Engineer: The target is a hemerythrin HHE cation binding domain-containing protein from Micromonospora.

Target sequence: MVTHPIQQPTTVLRRALAAPGPGWREQLIVQLGPVRRGFTEHVRVTEGPSGRYAAVLRTAPRLHRGVHLLVGEHTAIVGALAALQHAAGLASVSAEELREQTGNLLRALDRHRRRGADLLWEAYQADLGGED

Starting minibinder: SEEEEDEARNVRLRKKIVFLMKLAVEEAKDADADTFEDMIKNYKGDFEDSLAEMRGDPEFKAETKKMVDEFLKEMRLALKAKEAEEAA

Backbone model:
Amino acid sequence: MVTHPIQQPTTVLRRALAAPGPGWREQLIVQLGPVRRGFTEHVRVTEGPSGRYAAVLRTAPRLHRGVHLLVGEHTAIVGALAALQHAAGLASVSAEELREQTGNLLRALDRHRRRGADLLWEAYQADLGGED
Amino acid sequence: SEEEEDEARNVRLRKKIVFLMKLAVEEAKDADADTFEDMIKNYKGDFEDSLAEMRGDPEFKAETKKMVDEFLKEMRLALKAKEAEEAA
Repeated sequence: MVTHPIQQPTTVLRRALAAPGPGWREQLIVQLGPVRRGFTEHVRVTEGPSGRYAAVLRTAPRLHRGVHLLVGEHTAIVGALAALQHAAGLASVSAEELREQTGNLLRALDRHRRRGADLLWEAYQADLGGED
Repeated sequence: SEEEEDEARNVRLRKKIVFLMKLAVEEAKDADADTFEDMIKNYKGDFEDSLAEMRGDPEFKAETKKMVDEFLKEMRLALKAKEAEEAA
């Protein structure tokens, strides 16, 4: 499965958040392992020495700050996924809180996807006038 | 002039939309139907954001919106084909 490393985790989490009925928490717990592995793969294919960010920087060295910011988002999202997995296992954390944390994570994942697409646009087809 | 700046801005926004269409096609190549459907929704949002930034030329914006609508229609047809294939 190599469709889009970040899109699949996002889809799985969105389906878990939308699940009706009393099984929602259990479905979230079941899916977080695969989701975390999918995001780890995204980190590998972007940050690896032969990865997407290295290719961007060879083409457009001026984008180093944008790459740095995306790498920082990787760390934050990895941490948020781990925190969500831990919270899901705690009886003291309500379903309402877990839904809120999952929603926040989905928004961060989508924002990260959009910023990655913007980076590619700037590197390969973009007008360079906005670098200041 | 302001009109020339608006024209350049609108042209860049259309080029970005076309670039995003190319990304969507590449990402769809190996996507399962559920992932493909979510991709369509995400890219629709991206297209709408870029369209909303266009200024001063309603005919250009309307032409670009028509391009977006046609692309999304084709993607939904491709989704239906993929759904039928997965059910088989």

Analyst: All structures and binding effects here are computed, not measured.

Engineer: The first candidate makes the replacements S50Q and E53K in the binder's second helix, where neither original residue keeps contact with the target. Is any binding penalty predicted?

Analyst: None; it's a predicted bonus, and this becomes the running best. Neither new side chain settles against the target, though binder N42 gains contact with target R113 and binder M39 loses target Q7. The benefit may be indirect, and neither replacement can be credited alone.

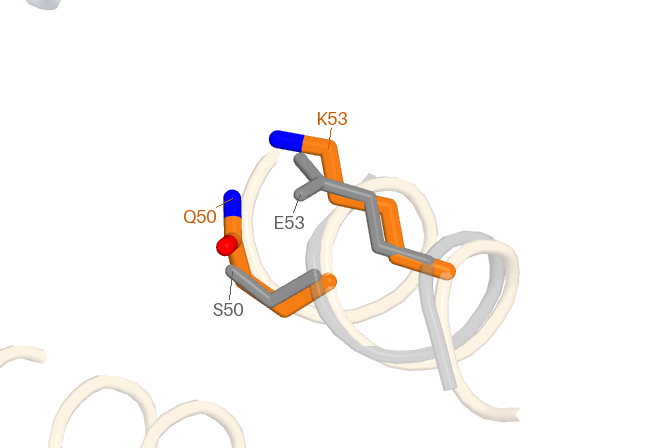
S50Q and E53K, with old side chains gray and new ones orange; target residues, blue in these close-ups, are too distant to appear. Each close-up shows one of several predicted models, with close polar atoms joined by dashes; the text goes by what most predictions agree on, which may be fewer bonds.

Engineer: Next come L23Y and E27R in the first helix. L23 rests against target A117, and E27 hydrogen-bonds to target T3. Does the modelled binder become less sticky?

Analyst: Yes, far less sticky, with no reliable placement predicted. Tyrosine may crowd the spot beside A117, or arginine may suit this rather positive target poorly.

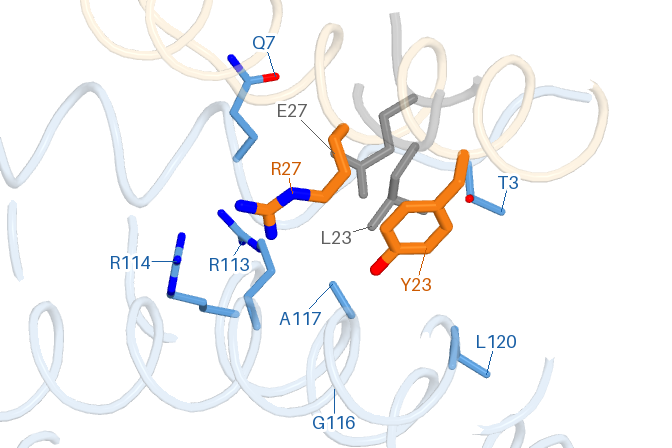
L23Y and E27R with target residues including T3, R113 and A117.

Engineer: In the binder's first helix, R12 grazes target W121 and Q125, while F19 lies against target L120, W121 and Y124. Do R12N and F19Y favour or disfavour predicted binding?

Analyst: They strongly disfavour it. N12 hydrogen-bonds to Q125 and Y19 keeps the same neighbours, but binder D38 loses its packing against target R14. A hydroxyl could be costly in that hydrophobic patch, though losing the arginine may also matter.

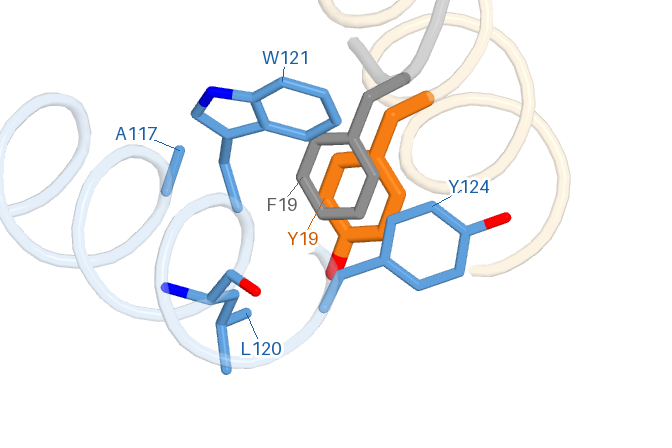
F19Y with target A117, L120, W121 and Y124.

Engineer: R12S removes that same lightly touching arginine, and E27K replaces the glutamate bonded to target T3. Which way does predicted affinity move?

Analyst: Sharply downward, and the model finds no convincing complex. Both candidates that replace R12 fare badly, as do both with a positive residue at binder position 27, but the pairings leave the cause open.

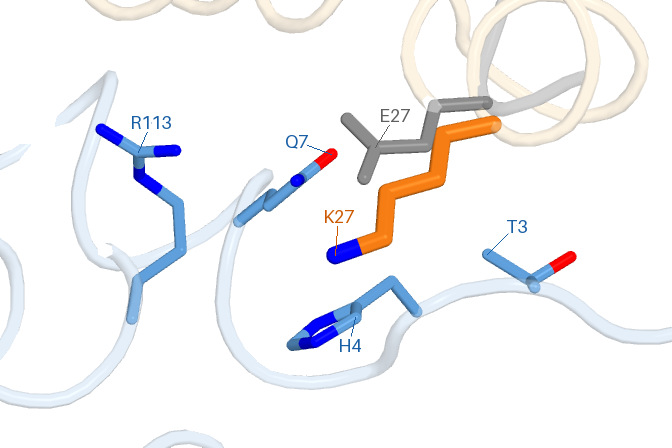
E27K with target T3, H4, Q7 and R113.

Engineer: Binder K15, in the first helix, only brushes target W121. Does K15F reduce predicted binding?

Analyst: Yes, greatly. The phenylalanine also just skims W121, so the added ring finds no real packing. The contacts don't explain so large a loss.

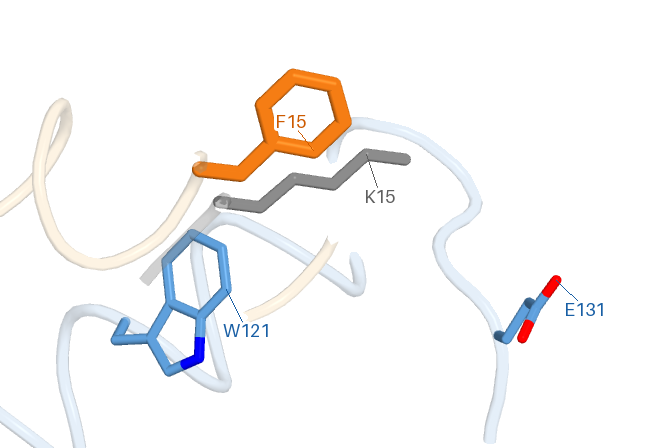
K15F with target W121 and E131.

Engineer: Its neighbour K16 forms a salt bridge with target D118 and leans on target W121. Does the K16L variant lose affinity in the model?

Analyst: Yes, a great deal, and no dependable binding arrangement emerges. Leucine can offer a greasy surface to tryptophan but no charge to aspartate, so the missing salt bridge is a likely cause.

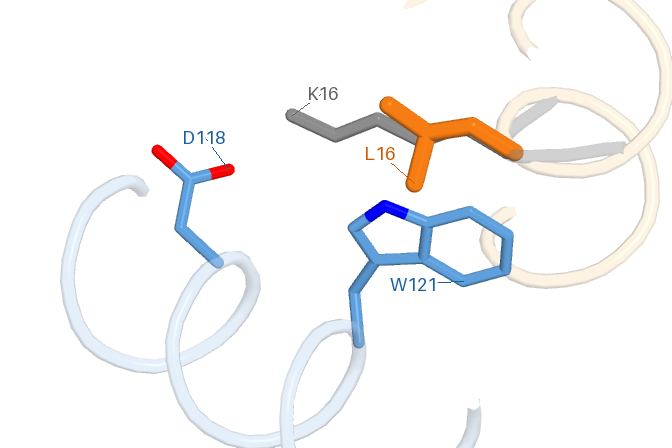
K16L laid onto the earlier design's pose, with target D118 and W121.

Engineer: Now F19V with D38Q. F19 covers the target's L120, W121 and Y124 patch. D38, in the binder's second helix, hydrogen-bonds to target T11 and forms a salt bridge with target R14. Any predicted penalty?

Analyst: Yes, a heavy one, and the binder's placement becomes uncertain. Valine has much less surface than phenylalanine, and glutamine lacks the charge to pair with R14. Either loss could be responsible.

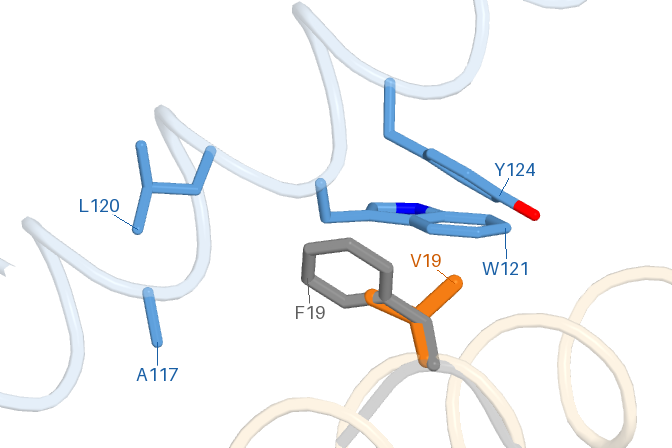
F19V laid onto the earlier design's pose, with target A117, L120, W121 and Y124.

Engineer: Binder L20, in the first helix, has only glancing contact with target A117, and E27 bonds to target T3. With L20Y and E27V, is the binder predicted to be less sticky?

Analyst: Yes, less sticky. Yet Y20 sits against A117 and hydrogen-bonds to target D118, while V27 trades T3 for target P5 and Q7. Binder D38 and M39 also gain contacts with Q7, and binder D46 pairs with target R114. These additions don't account for the decline; more contacts need not mean a better design.

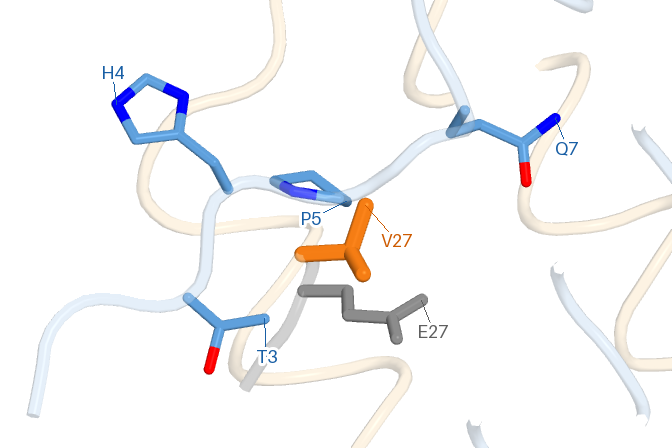
E27V with target T3, H4, P5 and Q7.

Engineer: K16R and D38E keep their charges while lengthening the side chains. K16 pairs with target D118, and D38 with target R14 and T11. Is binding favoured or disfavoured in the prediction?

Analyst: Heavily disfavoured, with no trustworthy docking. Salt bridges depend on reach and shape as well as charge, so at least one replacement may fit badly.

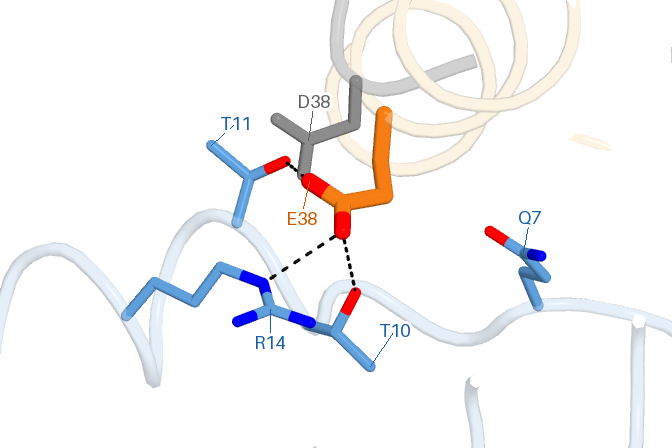
D38E with target Q7, T10, T11 and R14.

Engineer: E27Q alone removes the charge from the binder residue that hydrogen-bonds to target T3. Predict the direction of affinity.

Analyst: Neither direction; it likely stays about the same, and the running best stands. Q27 gives up T3 and rests against target P5. Neither the negative charge nor that hydrogen bond seems essential.

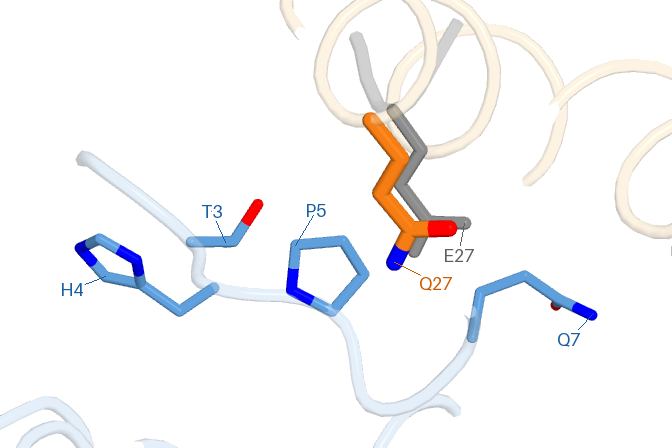
E27Q with target T3, H4, P5 and Q7.

Engineer: N42, in the binder's second helix, hydrogen-bonds to target Q7 and touches target R113. Does N42M reduce computed binding?

Analyst: No, it increases it, and N42M joins S50Q and E53K in the running best. Methionine loses the hydrogen bond but stays against R113. Binder M39 regains target Q7, and binder D34 adds a backbone hydrogen bond to target R15. A flexible, nonpolar side chain probably suits the hydrocarbon stretch of R113.

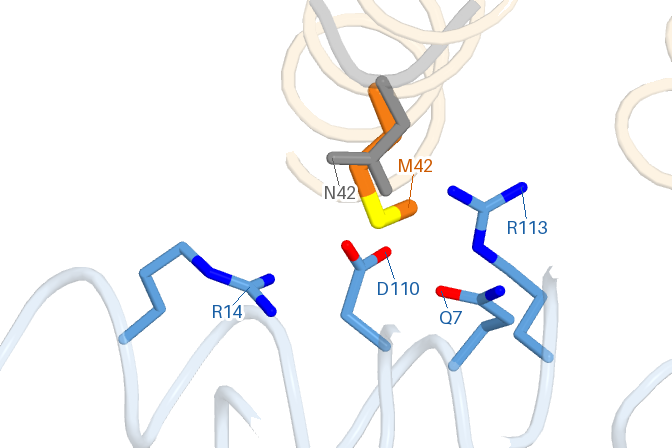
N42M with target Q7, R14, D110 and R113.

Engineer: The next candidate combines E26K, where the binder's first helix brushes target M1, with D38E, at the aspartate holding target T11 and R14. Does it lose predicted affinity?

Analyst: No, affinity is roughly preserved, so the running best stays. The binder sits somewhat differently, and K26 has no lasting target contact. E38 keeps the R14 salt bridge and still touches T11, without the hydrogen bond. Glutamate seems tolerable here, which casts suspicion on K16R in the earlier pairing.

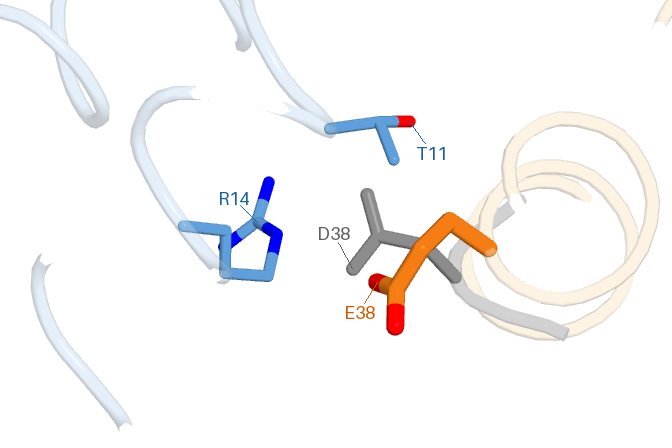
D38E with target T11 and R14.

Engineer: Binder D34, in the second helix, lies against target R15, with a salt bridge and a backbone hydrogen bond to it. Any predicted penalty from D34N?

Analyst: None to speak of, and no bonus either, so it isn't kept. Asparagine retains the packing and backbone bond and uses a hydrogen bond in place of the salt bridge. Binder D38 now pairs with R15 too, which may compensate.

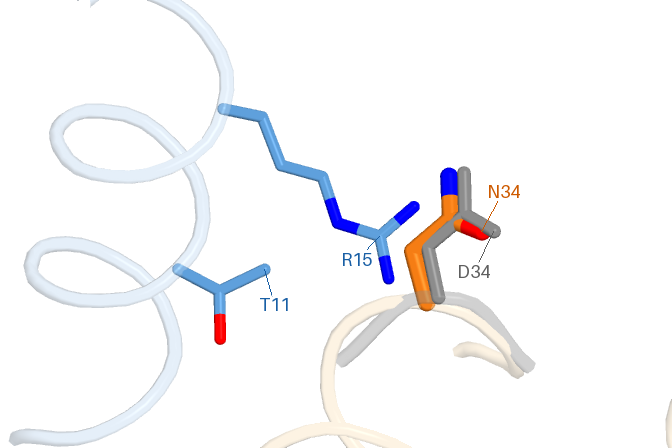
D34N with target T11 and R15.

Engineer: Nearby, binder E37 also forms a salt bridge with target R15. Does reversing its charge with E37R make the modelled binder less sticky?

Analyst: No, about equally sticky, and the running best is unchanged. R37 makes no sustained contact, and binder D34 loses its packing and backbone bond with R15. The E37 salt bridge appears dispensable, perhaps because D34 still supplies a negative charge.

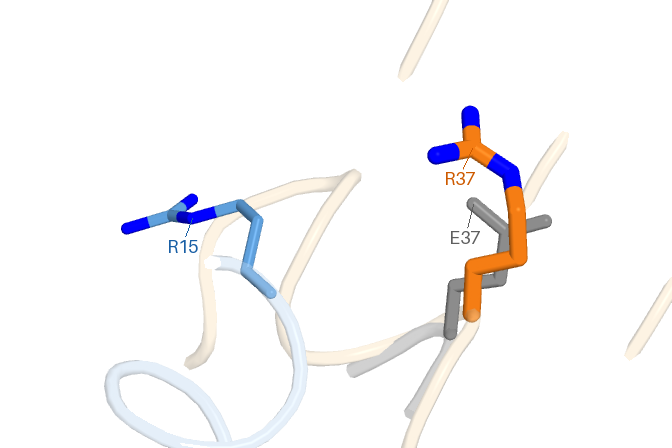
E37R with target R15.

Engineer: Binder M42 lies along target R113, which the adjacent binder Y43 only grazes. Do M42Y and Y43E favour or disfavour predicted binding?

Analyst: They disfavour it severely. Y42 contacts target D110, R113 and R114, hydrogen-bonding to the backbone of D110 and R114, while E43 forms a salt bridge with R113. But the binder moves: its D38 loses packing with target T11, and its D46 loses the R113 salt bridge. The new interactions may displace better ones, though neither replacement is isolated.

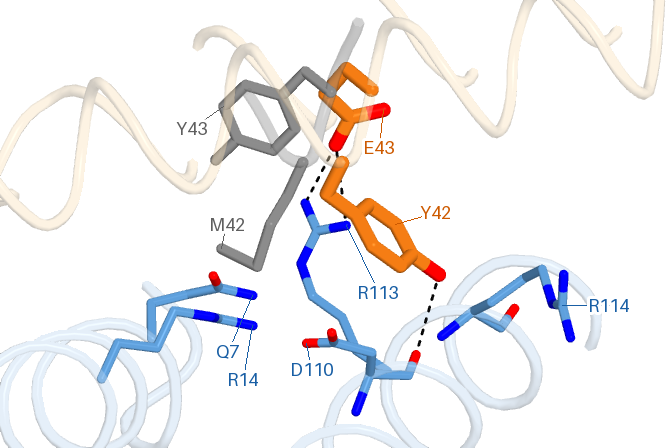
M42Y and Y43E with target Q7, R14, D110, R113 and R114.

Engineer: D46, further along the binder's second helix, pairs with target R113 and nestles against target R114. Where does D46E send predicted affinity?

Analyst: Downward; it likely drops. Glutamate keeps the salt bridge but loses the contact with R114. The shorter aspartate seems to fit better beside these arginines.

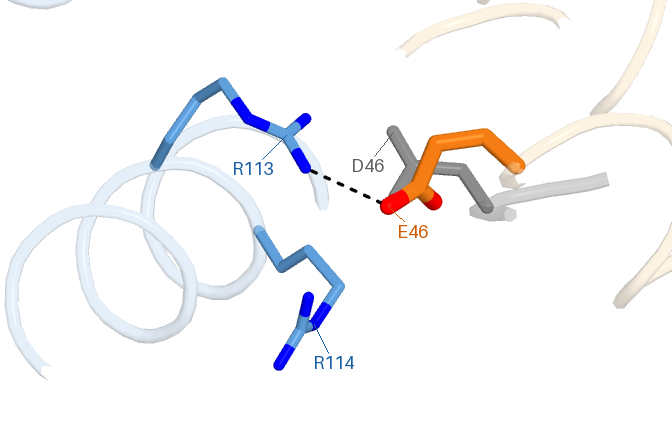
D46E with target R113 and R114.

Engineer: K16R and D38E return, now on the running best containing M42. K16 still holds target D118 and W121, and D38 holds target T11 and R14. Is predicted binding reduced?

Analyst: Yes, drastically, again without a credible bound arrangement. Since D38E is tolerated alongside E26K, K16R is the likelier cause, although it never appears alone. Arginine's broad tip may not fit where lysine does.

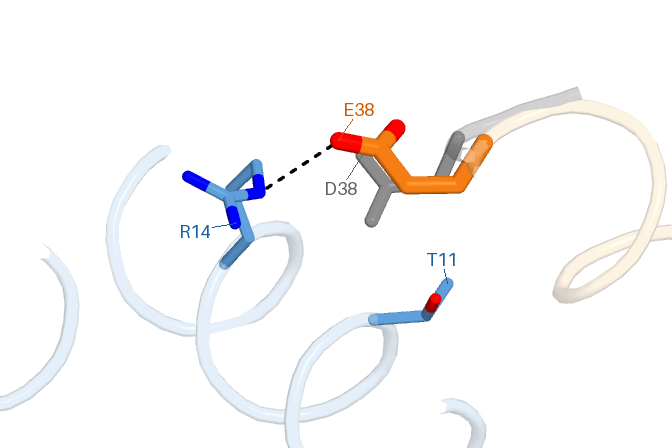
D38E with target T11 and R14.

Engineer: D32, in a binder loop, touches and hydrogen-bonds to target Q8. Does the D32T variant lose modelled affinity?

Analyst: Yes, affinity is lost. Threonine doesn't hold Q8, and binder D34 loses its backbone bond to target R15. The aspartate may help position the start of the second helix.

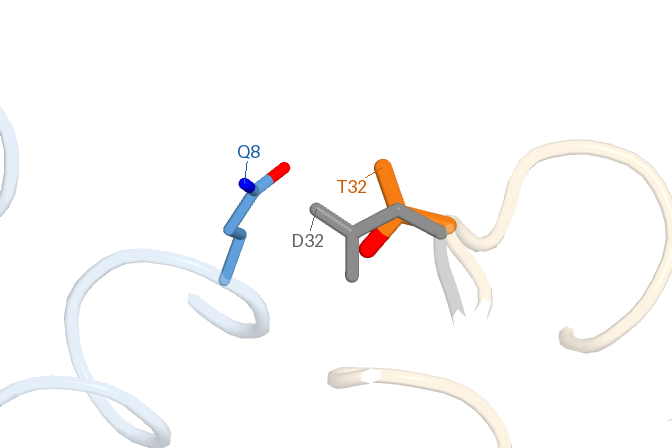
D32T with target Q8.

Engineer: Which design is best overall?

Analyst: The one carrying S50Q, E53K and N42M. It is predicted to bind far better than the start, with a confidently modelled interface.

Final sequence: SEEEEDEARNVRLRKKIVFLMKLAVEEAKDADADTFEDMIKMYKGDFEDQLAKMRGDPEFKAETKKMVDEFLKEMRLALKAKEAEEAA

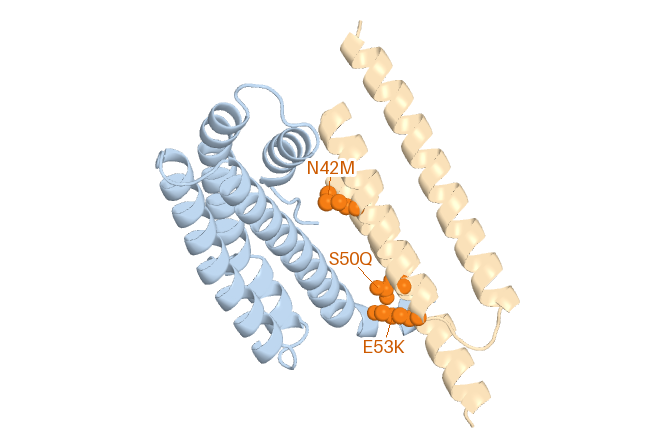
The whole final complex, with the target pale blue, the binder pale orange and side chains that differ from the start as orange spheres.

Engineer: What does this target want from a binder?

Analyst: On the binder's first helix, the predictions favour lysine at 16, reaching target D118 and W121, and lysine at 15 beside it. They also support keeping F19 against target L120 and W121, L23 against target A117, and R12, though those three are only changed in pairs.

In the binder's loop and second helix, they favour aspartate at 32 for target Q8, an acid at 38 for target T11 and R14, methionine at 42 along target R113, and the short aspartate at 46 for target R113 and R114. Binder Q50 and K53 are favoured together despite making no lasting contact. There is latitude for glutamine at 27, asparagine at 34 and arginine at 37.

The predictions argue against hydrophobic replacements for K15 or K16 and, less certainly, against arginine at 16, positive charge at 27, and tyrosine at 19, 20, 23 or 42. Keeping a charge or adding contacts is not enough to preserve predicted binding; the side chain's length and shape seem to matter too.